Scientist: The target is a betaproteobacterial protein of the low molecular weight protein tyrosine phosphatase family, and the binder is a nanobody, each numbered sequentially along its chain.

Target: MPTDLINVLFICGKNRWRSQTAEQMFAGHPDIACASASLSHDVDVAVTGELLEWAELIFVMEPEHKDKLSDRFKDHLRGKRVVCLGILDHYKYMDPALVKLLRIKVPPHLPGGGQVY

Starting design: QVQLQESGGGLVQAGGSLRLSCAASGHTRNVLVIGWFRQAPGKEREFVGAIERFEGSTSYADSVKDRFTISRDNAKNTVYLEMNNLKPEDTAVYYCAASRSLSAGIPEPDGYNYWGQGTQVTVSS

Predicted starting complex, target first:
């Protein structure tokens, strides 16, 4: 039987294109459950305290996103692993260049040593 | 591992109601969406509706909108499909399915990682 999956949350700032691309790409990963959300209030899936409590590993795209997350959700981030990918808002949903960046930057942080892909 | 068990199927007259249950067990913390699908003989599996874990937002196929309601009881790890004003066209095997992704591919069967065995619903004229 496989071990427990890691709960992974991908976060963008204003839109969900980078985080939603990541969710789509890693939805089939055997060792994770994943969601995507935005720090904006005007989106379909906004970051909430409940979503942060569920997450064990959090990816943000830019350092500003980490700062905003910390400012708004201080108590929900205690003990959580937050990784900034350094991916700027230059990409639409599923842009091949964005997919390539995510394929390089995300797997090293996932269980299984990051060799699958 | 997540196990899903449907119950509540049966024979009902047109215009009647049934409530299906989907009980989830195992590693349910990684389940983010429960969806309902149905399959009539000779047809492809068809999306009926889904409920997501956090906000409890629901979505429905147009063919069942306003007649079917999905709800959940978190204490029992159970999702319900309440079917009202049933029509002969609703006759199918009903499946519940679970996804480890919050939004990726939700109306598509391929977006779901775990499947129940199905329960038969038969609506007679």
């Amino acid at each position: 039987m496989p071990t427990d999956l890691i709960n992974v949350l991908f976060i963008c700032g204003k839109n969900r294109w980078r985080s939603q691309t990541a969710e789509q790409m890693f939805a089939g990963h055997p060792d994770i459950a994943c969601a995507s959300a935005s720090l904006s209030h005007d989106v379909d899936v906004a970051v909430t305290g409940e979503l942060l409590e569920w997450a064990e590993l959090i990816f943000v795209m830019e350092p500003e996103h980490k700062d905003k997350l910390s400012d708004r959700f201080k108590d929900h981030l205690r003990g959580k692993r937050v990784v900034c990918l350094g991916i700027l808002d230059h990409y639409k949903y599923m842009d091949p260049a964005l997919v390539k960046l995510l394929r390089i930057k995300v797997p090293p942080h996932l269980p299984g040593g990051g060799q699958v892909y | 591992q997540v196990q899903l068990q449907e119950s509540g199927g049966g024979l009902v007259q047109a215009g009647g109601s049934l409530r299906l249950s989907c009980a989830a067990s195992g590693h349910t913390r990684n389940v983010l969406v429960i969806g309902w699908f149905r399959q009539a003989p000779g047809k492809e599996r068809e999306f009926v509706g889904a409920i997501e874990r956090f906000e409890g937002s629901t979505s429905y196929a147009d063919s069942v909108k306003d007649r079917f309601t999905i709800s959940r009881d978190n204490a029992k790890n159970t999702v319900y499909l309440e079917m009202n004003n049933l029509k002969p066209e609703d006759t199918a095997v009903y499946y519940c399915a679970a996804s480890r992704s919050l939004s990726a591919g939700i109306p598509e069967p391929d977006g779901y990682n775990y499947w129940g065995q199905g329960t038969q619903v038969t609506v007679s004229s």

How does it sit?

Colleague: Nothing here is assayed; structures and binding effects are all model predictions. The binder's CDR3 lies against target Glu23 and pairs backbones with target Cys34. CDR1 reaches target Leu5 and Trp54, and CDR2 meets the helix carrying that tryptophan. Throughout, replaced residues are the binder's, and what they touch is the target's.

Scientist: Take arginine 29 to serine, leucine 32 to isoleucine and arginine 53 to lysine. All three touch Trp54, Arg53 barely, and Arg29 adds hydrogen bonds there and a salt bridge to Glu56. Does affinity go up or down?

Colleague: Far down, in the prediction. Ile32 still meets Trp54 and Lys53 stays marginal, but Ser29 holds nothing steadily. Losing that anchor may be the cost.

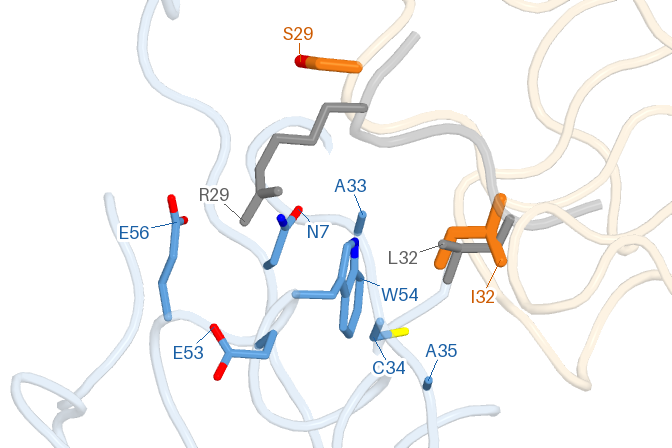
Arginine 29 to serine and leucine 32 to isoleucine near target Trp54 and Glu56, with old side chains gray, new ones orange and target residues blue. Here and below, any dashes link polar atoms that lie close in one sampled model; the text goes by what most predictions agree on, which may be fewer bonds.

Scientist: Would asparagine 30 to tyrosine with serine 57 to arginine help or hurt? Asn30 rests on Leu5; Ser57 has no steady partner.

Colleague: Help, the model says, so this becomes the baseline. Tyr30 covers Asp4, Leu5 and Asn7 and hydrogen-bonds to Leu5's backbone, while Arg57 bonds to Asp44's backbone. Both reach farther, and either could contribute.

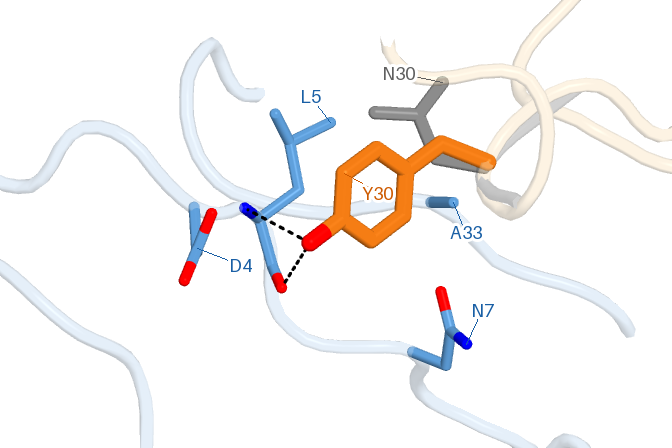
Asparagine 30 to tyrosine beside target Asp4, Leu5 and Asn7.

Scientist: Now tyrosine 30 to glycine, leucine 102 to arginine and serine 103 to aspartate. Tyr30 has that Leu5 patch, Leu102 touches Glu23, Cys34 and Ala35, and Ser103 bonds to Arg16 and Glu23. Stronger or weaker?

Colleague: Predicted weaker. Gly30 scarcely touches anything, and the Cys34 pairing at 102 goes. Asp103 gains a salt bridge to Arg16 but sits near Glu23, while Arg102 approaches Arg16, so like charges probably add to the loss.

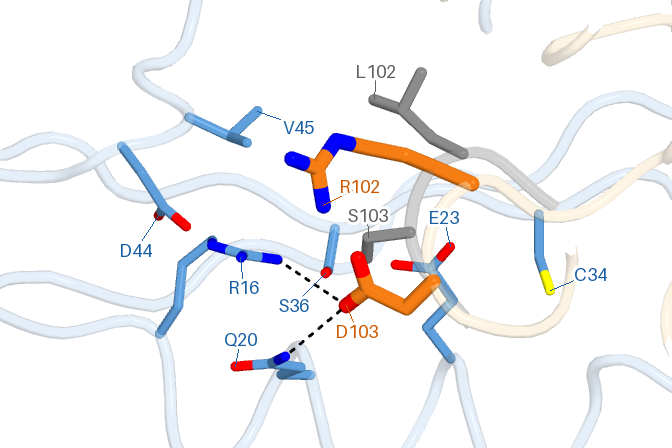
Leucine 102 to arginine and serine 103 to aspartate near target Arg16 and Glu23.

Scientist: How would you classify glutamate 55 to aspartate with glycine 105 to threonine? The originals only graze Thr48 and Gln24, respectively.

Colleague: Affinity-reducing, as modelled. The new residues also just graze the target, but binder Ala104 leaves Gln24. A side chain at 105 may disturb the loop.

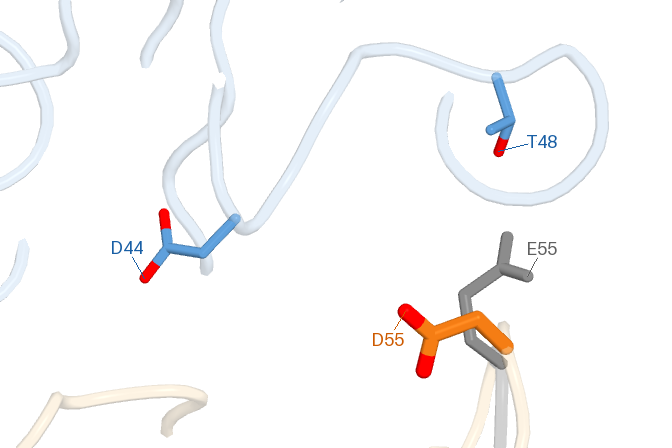
Glutamate 55 to aspartate near target Asp44 and Thr48.

Scientist: Would valine 33 to alanine with glutamate 55 to histidine bind any differently? Val33 has no steady contact, and Glu55 skims Thr48.

Colleague: Yes, more strongly by prediction, and both are carried forward. His55 lies against Val45 and bonds to Ala46's backbone, plausibly because its ring offers both surface and polar atoms. Ala33 makes no steady contact, though it could act indirectly. Binder Arg57 now sits near target Arg16.

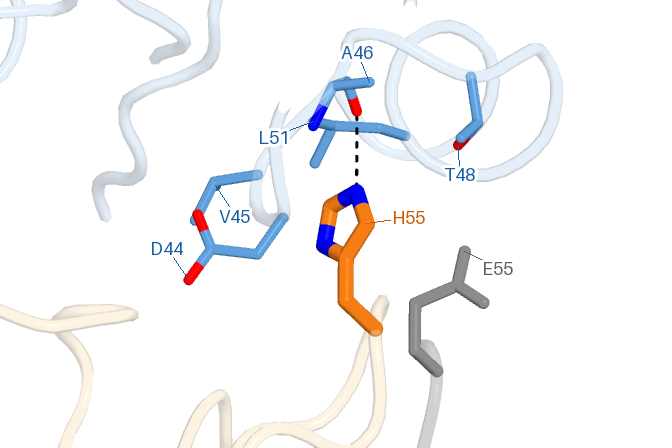
Glutamate 55 to histidine beside target Val45 and Ala46.

Scientist: Give me a verdict on phenylalanine 54 to tyrosine with glycine 105 to leucine. Phe54 nestles against Glu50, Leu51 and Trp54; Gly105's backbone now bonds to Gln24.

Colleague: Decline, predicts the model. Tyr54 keeps the same partners, but Leu105 loses its bond and binder Ala104 lets go of Glu23 and Gln24. Again, the loop may need glycine.

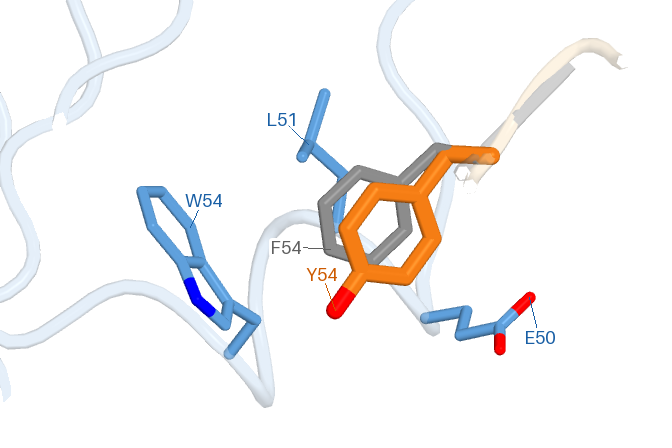
Phenylalanine 54 to tyrosine among target Glu50, Leu51 and Trp54.

Scientist: Consider tyrosine 30 to valine, arginine 100 to isoleucine and serine 103 to tyrosine. Tyr30 and Arg100 share Leu5 and Ala33, Arg100 bonds to the Pro30 and Cys34 backbones, and Ser103 bonds to Glu23. Up or down?

Colleague: Sharply down in the model, which cannot place this mutant confidently. Three anchors change together, so none can be singled out.

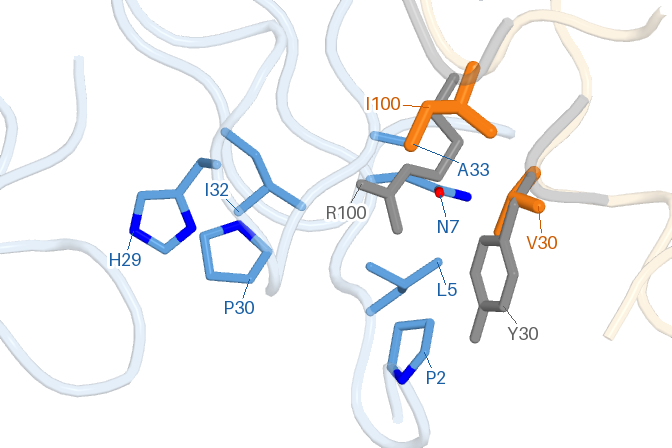
Arginine 100 to isoleucine and tyrosine 30 to valine near target Leu5, Pro30 and Ala33.

Scientist: From those same contacts at Leu5 and Glu23, would tyrosine 30 to threonine with serine 103 to lysine help or hurt?

Colleague: It is expected to hurt badly. Thr30 keeps only Leu5, and Lys103 barely reaches Glu23 despite their opposite charges. A short, polar side chain may fit 103 better.

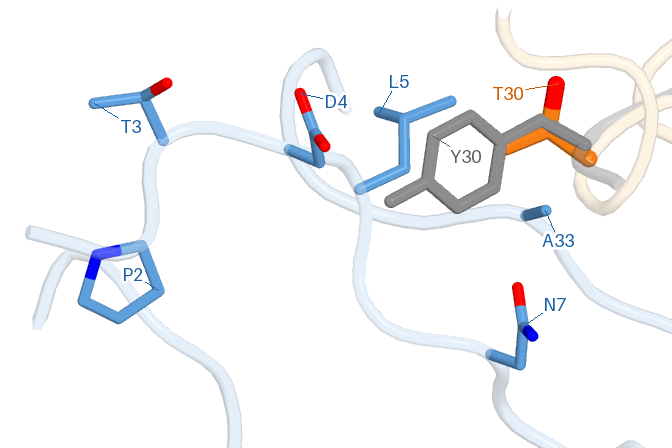
Tyrosine 30 to threonine near target Leu5, Asn7 and Ala33.

Scientist: Try histidine 55 to phenylalanine, serine 101 to histidine and glycine 105 to glutamine. His55 holds Val45 and Ala46, Ser101 touches Glu23 and Ala27, and Gly105 bonds to Gln24. Stronger or weaker?

Colleague: Weaker, as computed. Phe55 and His101 both find surfaces to lie on, but all three positions lose hydrogen bonds, and binder Ala104 leaves Glu23. The added packing apparently fails to compensate.

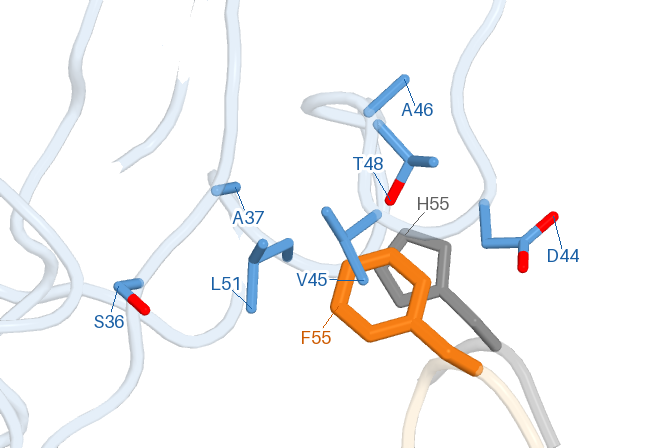
Histidine 55 to phenylalanine beside target Asp44, Val45 and Ala46.

Scientist: Classify tyrosine 30 to phenylalanine, arginine 57 to lysine and serine 103 to lysine. Tyr30 bonds to Leu5, Arg57 lies on Asp44 and Val45, and Ser103 bonds to Glu23.

Colleague: Strongly affinity-reducing, by prediction, although Lys57 forms a salt bridge with Asp44. Phe30 keeps the packing without the hydrogen bond, and Lys103 bonds only through its backbone. The two missing hydroxyls may matter.

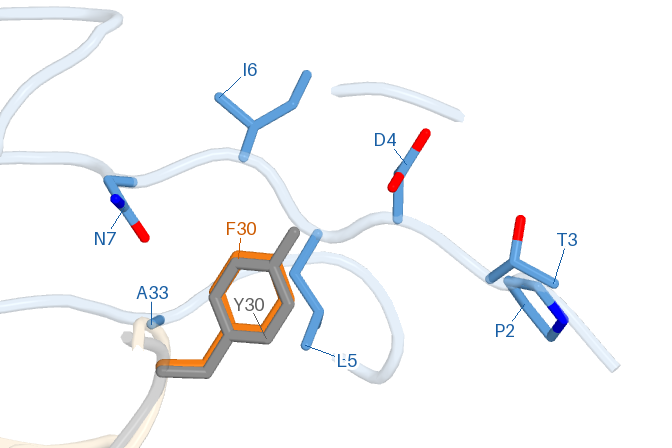
Tyrosine 30 to phenylalanine near target Leu5, Asn7 and Ala33.

Scientist: Would phenylalanine 54 to tyrosine, histidine 55 to phenylalanine and serine 101 to aspartate change binding? The originals touch the Trp54 helix, Val45 and Glu23, respectively.

Colleague: Yes, it is predicted to be much weaker, with no reliable placement. Aspartate near Glu23 could be repelled, but there are no dependable contacts to confirm that.

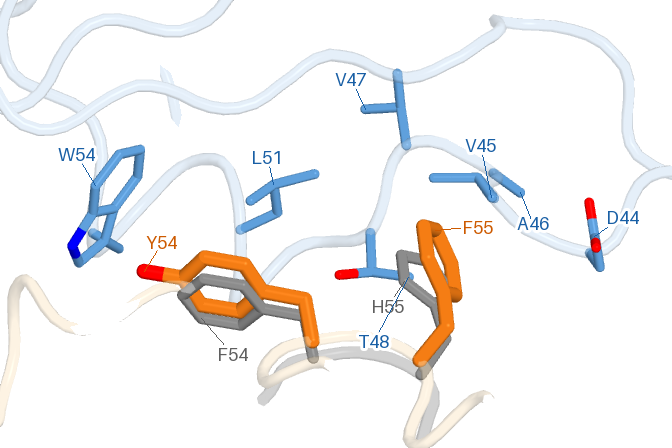
Phenylalanine 54 to tyrosine and histidine 55 to phenylalanine, laid onto the earlier design's pose near target Val45, Leu51 and Trp54.

Scientist: A verdict on arginine 29 to asparagine, arginine 57 to asparagine and serine 101 to alanine? Arg29's backbone bonds to Trp54, Arg57 lies on Asp44 near Arg16, and Ser101 bonds to Glu23.

Colleague: Improvement, as modelled, making this the baseline. Asn29 keeps the backbone bond, Asn57 bonds to Asp44's backbone, and Ala101 makes only faint contact. Binder Ser103 shifts its side-chain bond from Glu23 to Arg16. Removing a positive charge near Arg16 may help, though that replacement isn't isolated.

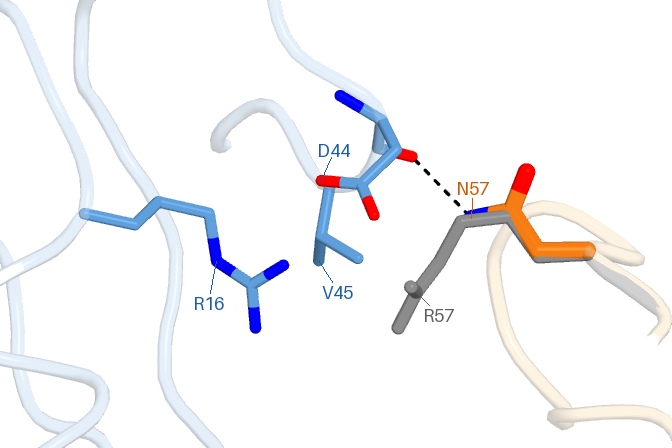
Arginine 57 to asparagine near target Arg16, Asp44 and Val45.

Scientist: What about phenylalanine 54 to tryptophan with arginine 100 to methionine? Phe54 sits against the Trp54 helix; Arg100 touches Leu5, Ala33, Pro30 and Cys34. Up or down?

Colleague: Predicted affinity falls steeply. Most partners remain, but Met100 lacks the bond to Pro30 and the binder shifts. Either that loss or the larger ring could be responsible.

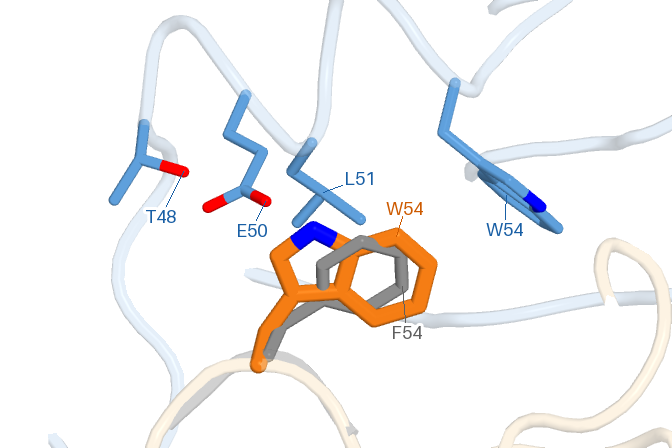
Phenylalanine 54 to tryptophan among target Glu50, Leu51 and Trp54.

Scientist: Would tyrosine 30 to glutamate, histidine 55 to valine and leucine 102 to isoleucine help or hurt? Tyr30 covers Asp4, Leu5 and Ala33, His55 holds Val45 and Ala46, and Leu102 spans Glu23, Cys34 and Ala35.

Colleague: Hurt greatly, the model suggests. Ile102 preserves its contacts, but Glu30 keeps only Leu5 and Val55 only Val45. Each loses a hydrogen bond to target backbone, the likelier explanation.

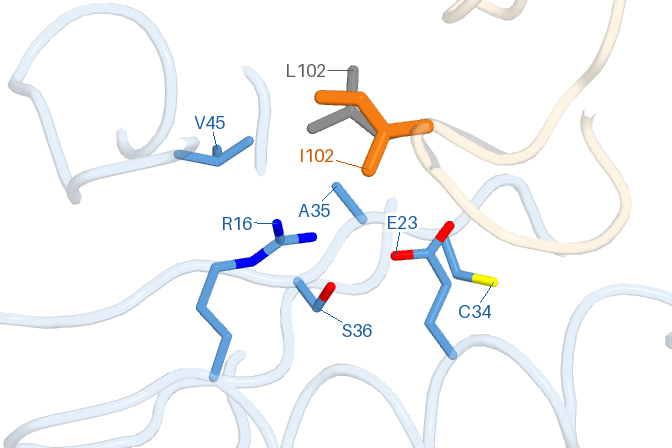
Leucine 102 to isoleucine near target Glu23, Cys34 and Ala35.

Scientist: Phenylalanine 54 to proline with serine 103 to alanine: stronger or weaker? Phe54 meets the Trp54 helix, and Ser103 bonds to Arg16 and Glu23.

Colleague: Far weaker in the prediction, with no trustworthy pose. Removing an aromatic face and a hydroxyl presumably loosens two separate footholds.

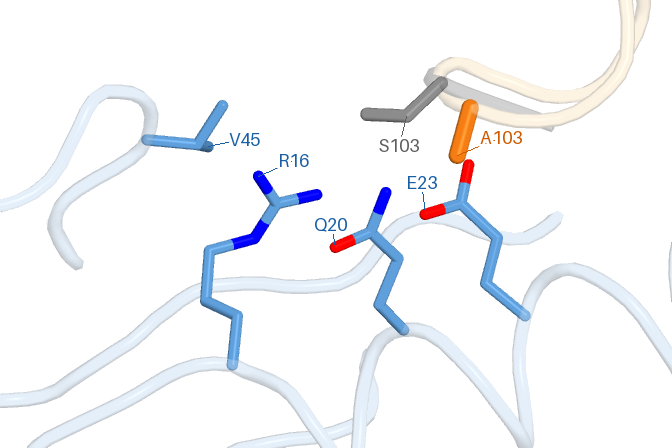
Serine 103 to alanine near target Arg16 and Glu23.

Scientist: Classify asparagine 29 to arginine, tyrosine 30 to asparagine and histidine 55 to glutamate, all reversions. The current residues bond to Trp54, Leu5 and Ala46, respectively.

Colleague: Affinity-reducing, as computed. Arg29 and Glu55 keep those bonds, and Asn30 bonds to Asn7 instead. But packing on Asp4 and Ala33 goes at 30, and on Val45 at 55, suggesting the rings matter for their surface too.

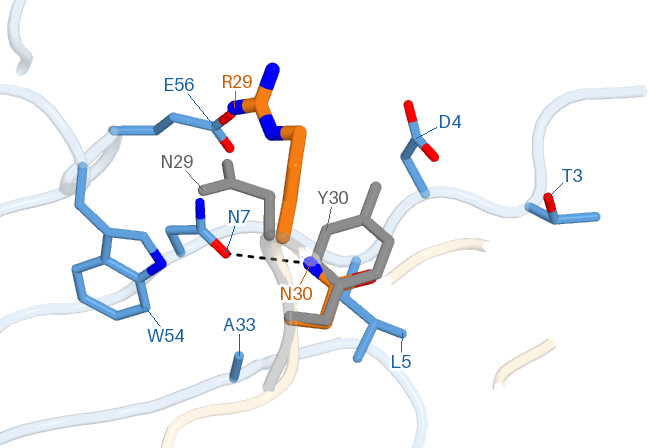
Tyrosine 30 to asparagine and asparagine 29 to arginine near target Leu5, Asn7 and Trp54.

Scientist: Would histidine 27 to asparagine, glutamate 52 to tyrosine and alanine 101 to asparagine bind differently? His27 now has no steady partner, Glu52 grazes Val45, and Ala101 skims Glu23, Ala27 and Cys34.

Colleague: Yes, more weakly by prediction. Asn101 gains a bond to Ala27's backbone, while Asn27 and Tyr52 hold nothing. Binder His55 and Asn57 both lose their hydrogen bonds, so Tyr52 may be unsettling CDR2.

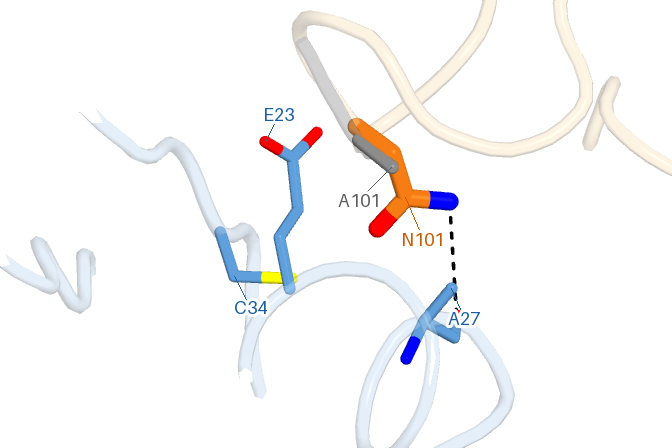
Alanine 101 to asparagine near target Glu23, Ala27 and Cys34.

Scientist: Which design comes out best?

Colleague: The baseline carrying Asn29, Tyr30, Ala33, His55, Asn57 and Ala101. Its predicted binding is far better than the start's, with a confidently modelled interface.

Final design: QVQLQESGGGLVQAGGSLRLSCAASGHTNYVLAIGWFRQAPGKEREFVGAIERFHGNTSYADSVKDRFTISRDNAKNTVYLEMNNLKPEDTAVYYCAASRALSAGIPEPDGYNYWGQGTQVTVSS

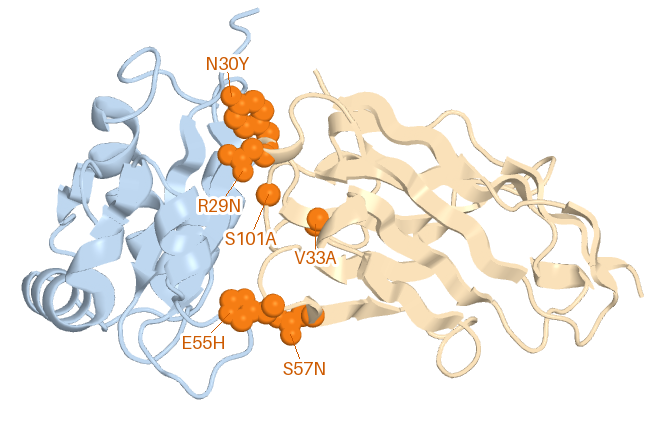
The final complex, target pale blue and binder pale orange, with side chains that differ from the start as orange spheres.

Scientist: So what does this target want?

Colleague: The predictions favor rings that both pack and hydrogen-bond: binder Tyr30 at target Leu5, and His55 at target Val45 and Ala46. They favor binder Phe54 and Leu32 against target Trp54, a backbone bond to it from position 29, and neutral Asn57 at target Asp44. In CDR3, they keep Arg100 and Leu102 paired with target Cys34, a small residue at 101, Ser103's hydroxyl between target Arg16 and Glu23, and glycine at 105 beside the contact-making Ala104.

They disfavor bulk at 103 or 105, like charges near target Arg16 or Glu23, and trading hydrogen bonds for packing alone. Every mutant combines replacements, so these preferences remain inferences.